The target is an HNH domain-containing protein from Alphaproteobacteria.

Target sequence: MRPVSTLPRRPVLVAAIGSRCPYCGEPMAHPPRHPSRDHIRPRSRGHALTPENRAVVCRTCNADKGSLSLGRWLNRLRRAADPRADHVADFMRRAGVELPS

Starting minibinder sequence: MDLREVIEFFKRKKYTREDMLFFIIAFFLEYSRAHGLDVSRLFAAAAGIYDDGDDPEGEARFLAELERLLADPDVRRSIEEFLRRNAR

Structure prediction before any mutation:
């Protein structure tokens, strides 16, 4: 049985201050680029609460991505010639998320 | 800035409580590196809020530790400079 509310989470967000955001490559520190949790796969598919379905990314990238999947967001970044596209594609490869064709 | 002034600053700027805590954590990471201040209790309280689950007393512990650290006038001056520089 998975204890939903009682398992301690790893001390991830506070410890991530000073690390670089995997989506934009910028340091994560104070707002608006402070650490935040993004779901790699949408909540609507039942993947929401596992550590494998989370990334620690800056709030700015998280908010910009919004409810888009990583693949849809990557396509948007590529169409805009946004330099984050390479960072996001590299992250998706590391996380085992299928890249769009 | 003392504790009341810090809270009022974030309130006037319409920052969330999450924003406030991350500004404060970022300041103390920078300050403690420069001055050797022990901030471990503040960071442990922050981790209790965000990383270790739902701690109903975590925010109160964070604010109590923040108030204790702000007893030092150099800390009060430095956090004000940091917030004016970084919290637009």
């Amino acid at each position: 049985m998975r204890p939903v509310s009682t398992l301690p989470r790893r001390p991830v967000l506070v410890a991530a201050i000073g690390s670089r955001c995997p989506y934009c490559g910028e340091p994560m520190a104070h707002p608006p680029r402070h650490p935040s949790r993004d779901h790699i796969r949408p909540r609507s598919r039942g993947h929401a609460l596992t550590p494998e379905n989370r990334a620690v990314v800056c709030r700015t990238c998280n908010a910009d991505k919004g409810s888009l999947s990583l693949g849809r967001w990557l396509n948007r970044l590529r169409r805009a010639a946004d330099p984050r596209a390479d960072h996001v594609a590299d992250f998706m490869r590391r996380a085992g998320v299928e890249l769009p064709s | 800035m003392d504790l009341r002034e810090v809270i009022e600053f974030f309130k006037r700027k319409k920052y969330t409580r999450e924003d406030m805590l991350f500004f404060i954590i970022a300041f103390f990471l920078e300050y403690s590196r420069a001055h050797g201040l022990d901030v471990s209790r503040l960071f442990a309280a922050a981790a209790g809020i965000y990383d270790d689950g739902d701690d109903p007393e975590g925010e109160a512990r964070f604010l109590a530790e923040l108030e204790r650290l702000l007893a030092d006038p150099d800390v009060r001056r430095s956090i004000e400079e940091f917030l004016r520089r970084n919290a637009r």

Every structure and binding outcome described here comes from computation, and none has been measured.

## Design 1: F22E

In the starting binder, which serves as the first working design, F22 on helix 2 rests against target I17, P31, H34 and P35. When F22E is modeled, the complex is strongly destabilized. The binder can no longer be placed reliably on the target, probably because a charged carboxylate cannot stand in for an aromatic ring among these largely nonpolar neighbors. F22 is retained.

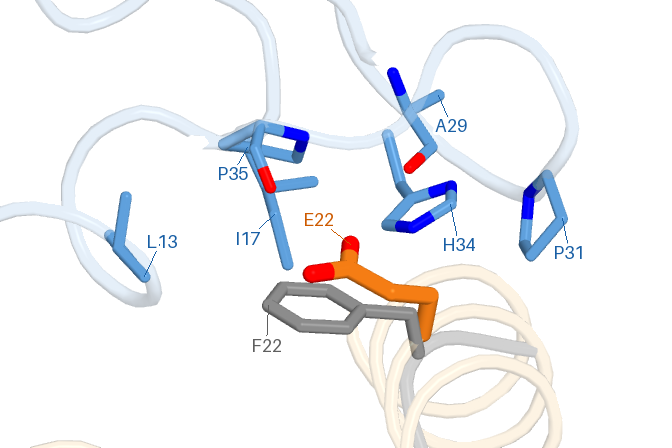
F22E laid onto the earlier pose, with the old side chain in gray, the new one in orange and target L13, I17, A29, P31, H34 and P35 in blue. Throughout, dashed lines are the polar contacts of just the one model drawn; some don't hold up in repeat predictions, and the text doesn't count them.

## Design 2: D51E

D51, on binder helix 3, touches target R10, P11, V12 and L13, hydrogen bonds to the backbone of V12, L13 and V14, and forms a salt bridge with R37. The binder with D51E is expected to bind less avidly than the working design.

E51 touches only target R9. Three other interactions disappear: the hydrogen bond from binder E18 to target H34, the contact of binder I25 with target V14, and the backbone hydrogen bond between binder Y50 and target R37. Since the charge is unchanged, the extra methylene probably carries the carboxylate out of register with the backbone amides at the start of the target helix. D51 stays.

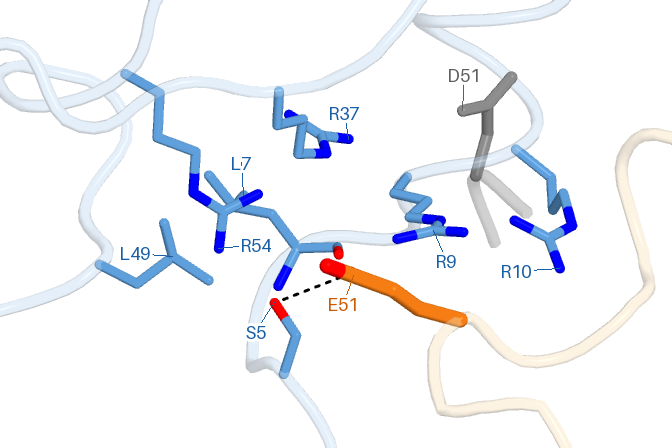
D51E with the old binder laid onto the new pose, near target residues including R9, R10 and R37.

## Design 3: D51P

D51P replaces the same aspartate, which links the target backbone and R37, with a rigid, uncharged ring. The predicted consequence is that binding worsens. The pose shifts, P51 reaches only target R9, and the same interactions of binder E18, I25 and Y50 are lost, although binder F22 gains target L13. Proline's side chain can form neither hydrogen bonds nor a salt bridge, which likely accounts for the decline. The substitution is dropped.

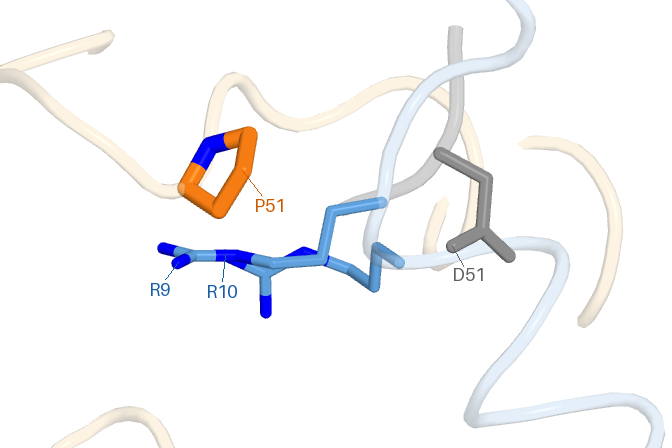
D51P with the old binder laid onto the new pose, beside target R9 and R10.

## Design 4: F23N

F23, on binder helix 2, lies against H30 and P31 in a target loop. With F23N in place, the binder is predicted to hold the target far more loosely. No dependable bound arrangement emerges. A small polar amide presumably lacks the broad nonpolar face that phenylalanine offers the histidine and proline rings. The working design keeps F23.

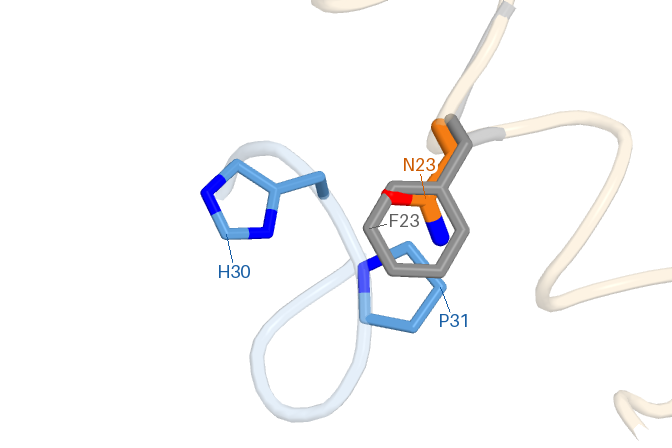
F23N laid onto the earlier pose, with target H30 and P31.

## Design 5: D51F

D51F puts an aromatic ring where the binder's aspartate bonds to the backbone of target V12 through V14 and pairs with R37. The predicted verdict is a loss. The binder moves, F51 touches only target R10, and the same three interactions of binder E18, I25 and Y50 are again missing. Added hydrophobic surface apparently does not compensate for a well-placed polar network, and D51 remains.

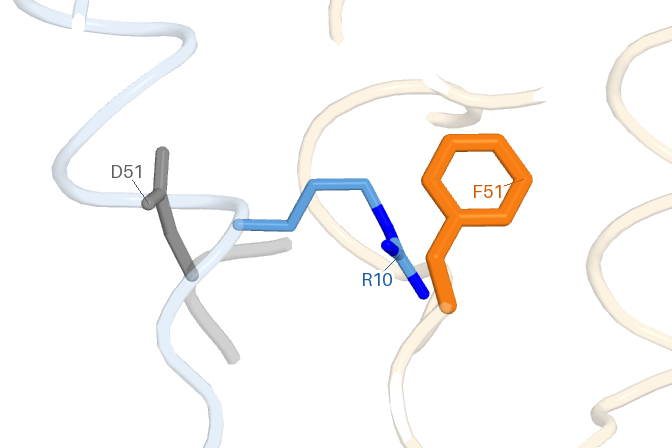
D51F with the old binder laid onto the new pose, next to target R10.

## Design 6: F23I

F23I exchanges the binder ring that covers target H30 and P31 for a branched aliphatic side chain. When this substitution is modeled, the complex is destabilized.

In a shifted pose, I23 meets target P31 and H34 but not H30. Binder E18 trades its hydrogen bond to target H34 for a salt bridge and a backbone hydrogen bond with R37, while binder D19 and F22 both lose target P31. Hydrophobicity alone seems insufficient here, and the reach and flat shape of phenylalanine probably matter. F23I is not kept.

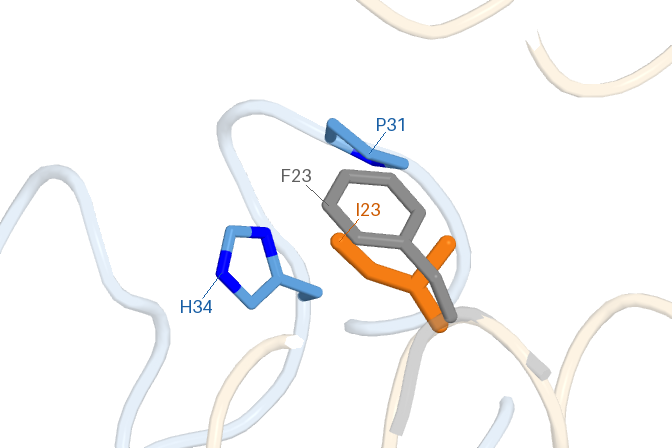
F23I with the old binder laid onto the new pose, alongside target P31 and H34.

## Design 7: D51Y

D51Y introduces a hydroxyl-bearing ring at the binder position that engages target R10 through V14 and R37. This binder is expected to bind less avidly than the working design. Y51 finds no consistent partner and the pose changes. Binder L21 gains target R10 and binder F22 exchanges target P31 for L13, while binder E18 loses its hydrogen bond to target H34 and binder I25 leaves target V14. The hydroxyl likely sits too far out to mimic a short, charged aspartate, which is retained.

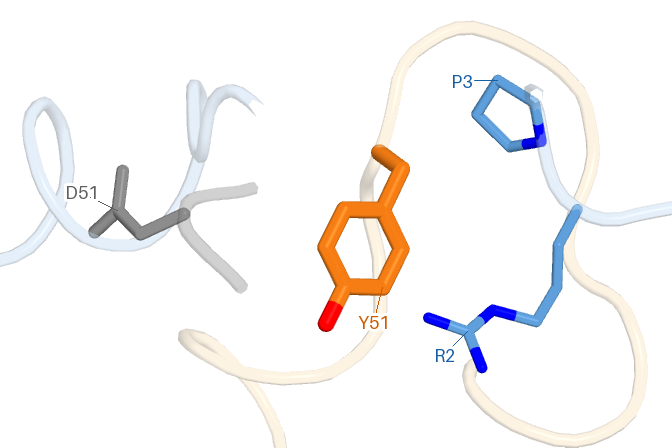
D51Y with the old binder laid onto the new pose, showing target R2 and P3.

## Design 8: A26I

A26, on binder helix 2, touches target H30, and A26I enlarges it. In the prediction, binding worsens. I26 reaches target I17 and A29 as well as H30, and binder D52 gains a salt bridge with target R9. However, binder I25 loses target I17 and binder D51 loses its packing against target L13. The added bulk may make its own contacts at the expense of the surrounding fit. Alanine stays.

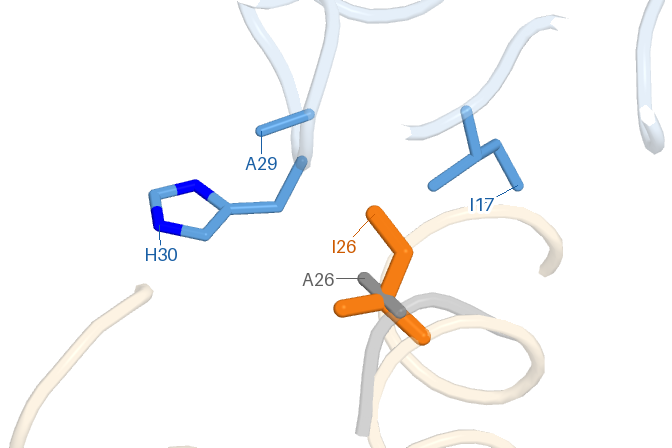
A26I with target I17, A29 and H30.

## Design 9: N86L

N86, on binder helix 5, sits against target H30 and hydrogen bonds to it. Once N86L is introduced, the modeled binder holds the target more loosely. L86 makes no lasting contact, and binder I25 separates from target V14. A larger, purely nonpolar side chain appears to suit this spot beside the histidine less well than a compact polar one. N86 is kept.

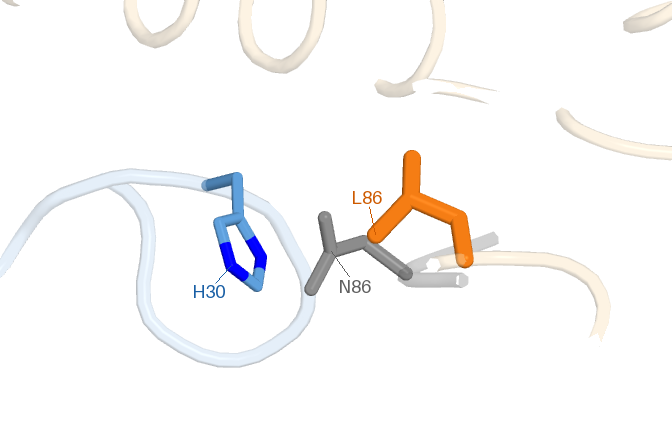
N86L with target H30.

## Design 10: N86E

N86E places a longer, negatively charged side chain where the binder's neutral amide meets target H30. The computed verdict is a loss. The binder's placement becomes uncertain, so no contacts can be assigned to E86. Its length or its charge could be responsible, but this design cannot separate the two. The working design is unchanged.

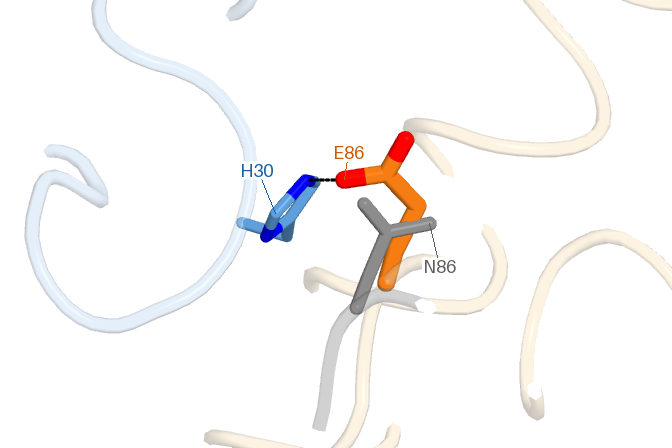
N86E with target H30.

## Design 11: D19E

D19, on binder helix 2, touches target P31, and D19E lengthens it by one methylene without altering its charge. When the substitution is modeled, the complex is stabilized. E19 still contacts target P31, and binder F22, about one helical turn away, adds target L13 to its partners. The longer side chain may let the helix settle more favorably against the target. D19E is carried forward into the working design.

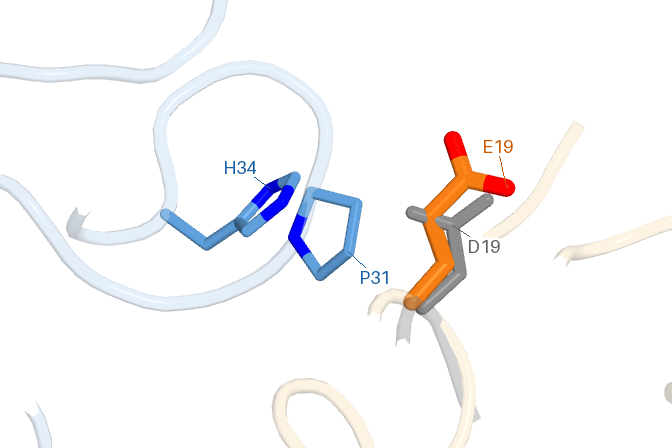
D19E with target P31 and H34.

## Design 12: F23Y

F23Y adds a hydroxyl to the binder ring that rests on target H30 and P31. The resulting binder is predicted to bind less avidly than the working design. Y23 keeps both partners, but binder I25 loses target V14. The local contacts do not explain the decline, though accommodating the hydroxyl may cost hydration or nudge the helix. F23 is retained.

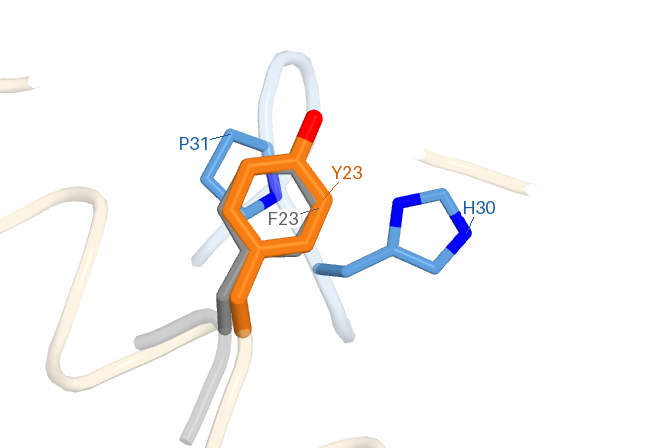
F23Y with target H30 and P31.

## Design 13: F23V

F23V presents a small, branched hydrophobic side chain to target H30 and P31 in place of the binder's phenyl ring. The predicted consequence is that binding worsens sharply. The model finds no convincing way to seat the binder. Valine is probably too short to cover the loop, consistent with the milder penalty for the larger isoleucine. The substitution is discarded.

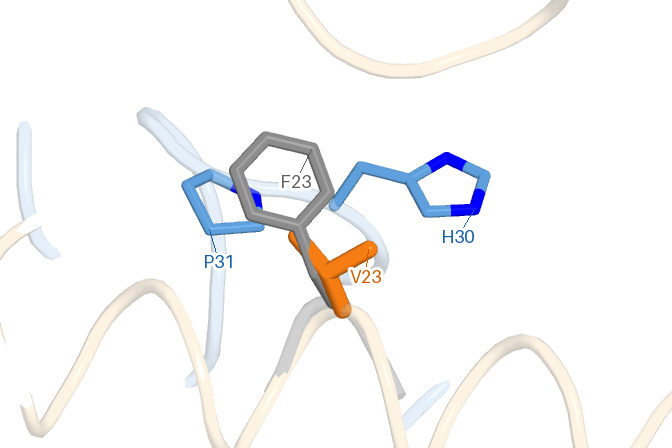
F23V with target H30 and P31.

## Design 14: N86T

N86T replaces the helix 5 asparagine, which touches and hydrogen bonds to target H30, with another small, neutral, polar residue. With this substitution, the binder is expected to hold the target about as before. T86 stays against target H30 without the hydrogen bond. That bond therefore seems dispensable, and the comparison with leucine and glutamate suggests that a compact, uncharged fit matters more. With no clear gain, the working design keeps N86.

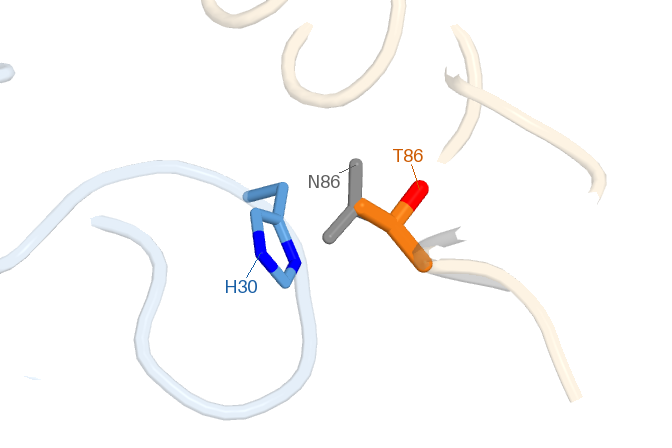
N86T with target H30.

## Design 15: L29H

L29, on binder helix 2, contacts target I17, and L29H changes it to a more polar, aromatic side chain. The predicted verdict is a gain. H29 touches the same isoleucine and no new interaction appears, so the contacts leave the improvement unexplained. One possibility is that imidazole preserves the packing while tolerating solvent better. L29H joins D19E in the working design.

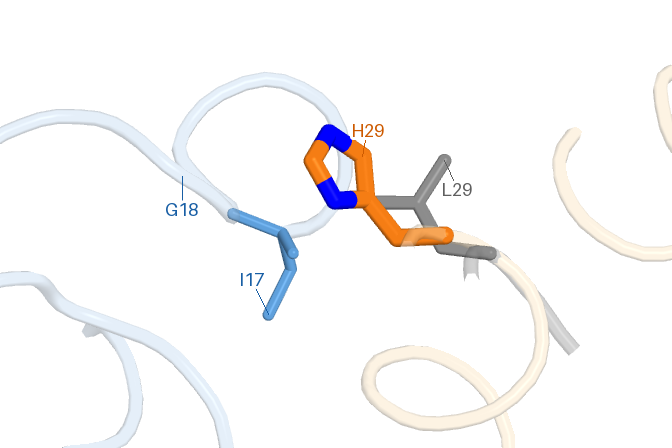
L29H with target I17 and G18.

## Design 16: I25R

I25, on binder helix 2, lies against the nonpolar side chains of target V14 and I17. When I25R is modeled, the complex is severely destabilized. No well-defined binding mode remains, most likely because a long, charged arginine is hard to accommodate against this hydrophobic patch. I25 stays.

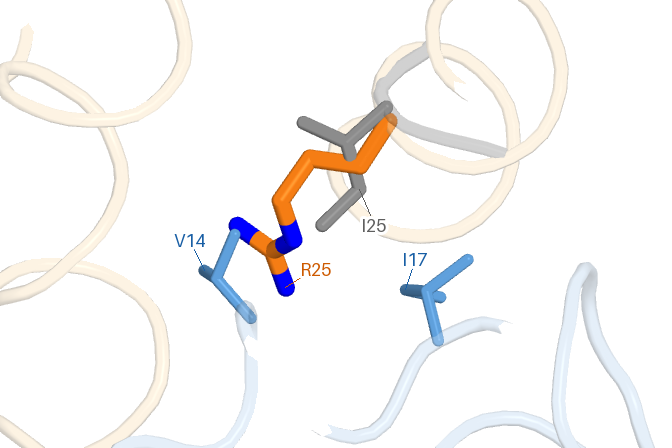
I25R laid onto the earlier pose, with target V14 and I17.

## Design 17: E18D

E18, on binder helix 2, touches target H34 and hydrogen bonds to it, and E18D shortens it by one methylene. This binder is expected to bind more avidly than the working design. D18 has no persistent contact with the target, so no new interaction accounts for the gain. Holding a flexible glutamate against target H34 may cost more in mobility and hydration than the bond returns. E18D is carried forward with D19E and L29H.

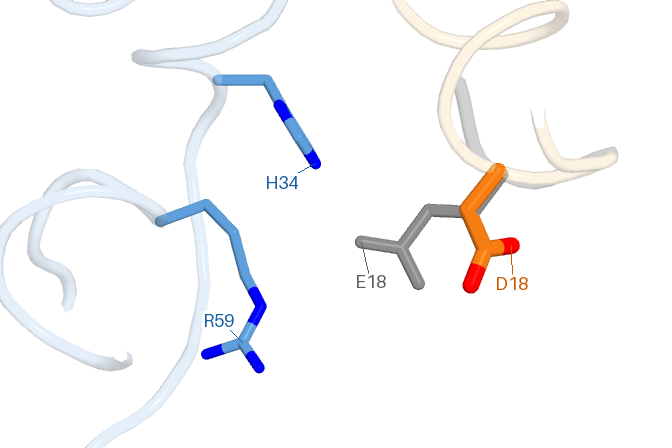
E18D with target H34 and R59.

## Design 18: F23D

F23D puts a short carboxylate in place of the binder ring that spans target H30 and P31. In the prediction, binding worsens greatly. The binder has no reliable position on the target. As with asparagine, the loss of nonpolar surface is the likely cause, and burying a charge may add to it. F23 remains in the working design.

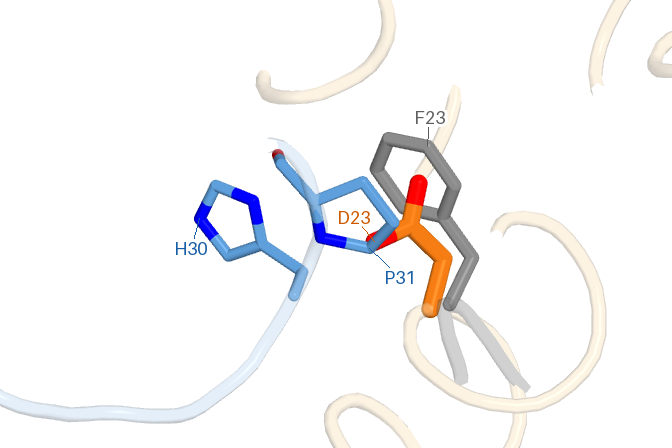
F23D laid onto the earlier pose, with target H30 and P31.

## Design 19: I25L

In the current working design, binder I25 touches only target I17, and I25L moves its branch point without changing its size. Once the substitution is made, the binder is predicted to hold the target much as before. L25 maintains the contact with target I17, suggesting that either aliphatic shape fits. The working design retains I25.

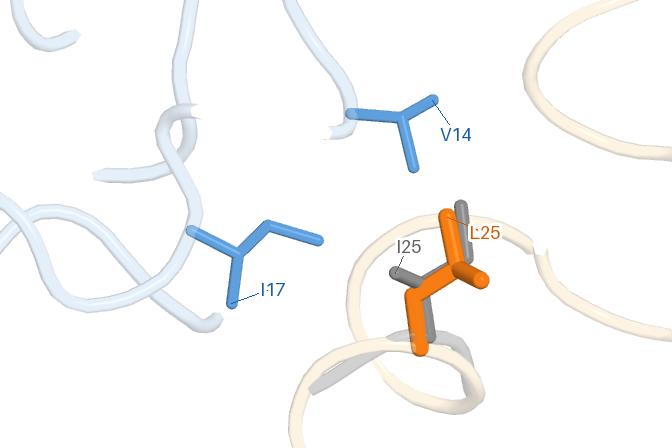
I25L with target V14 and I17.

## Final design and target preferences

The best design is E18D+D19E+L29H, which is predicted to bind far better than the starting binder and has a confidently modeled interface.

Final sequence: MDLREVIEFFKRKKYTRDEMLFFIIAFFHEYSRAHGLDVSRLFAAAAGIYDDGDDPEGEARFLAELERLLADPDVRRSIEEFLRRNAR

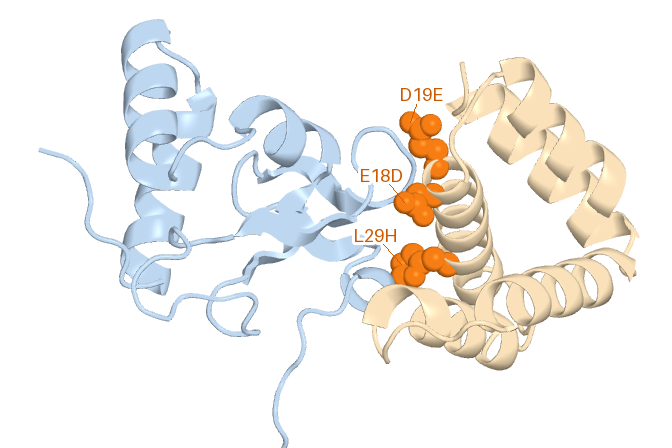
The whole final complex, with the target in pale blue, the binder in pale orange and the side chains of E18D+D19E+L29H as orange spheres.

The predictions favor a largely nonpolar face on binder helix 2. F22 spans target L13, I17, P31, H34 and P35, while F23 covers target H30 and P31 and outperforms every replacement tried, including tyrosine. Binder position 25 suits isoleucine or leucine against target I17, and position 26 does better with alanine than isoleucine beside target A29 and H30. The changes most to be avoided are charged residues at binder positions 22, 23 and 25, and small ones at 23.

On helix 3, the predictions favor aspartate at position 51, which in the final model hydrogen bonds to the backbone of target L13 and V14 and pairs with R37. Even glutamate does not reproduce this arrangement. Binder F43 and A46 also contact target V14, binder Y50 engages target L13 and R37, and binder F82 on helix 5 touches target H30, although no design tests these positions.

Elsewhere on the binder, the predictions favor aspartate at 18, glutamate at 19 against target P31, and histidine at 29 against target I17. Position 86 suits asparagine or threonine beside target H30 better than leucine or glutamate. Extra contacts alone are a poor guide to predicted binding, and the favored substitutions are modest changes in size that leave the aromatic pair and the D51 anchor in place.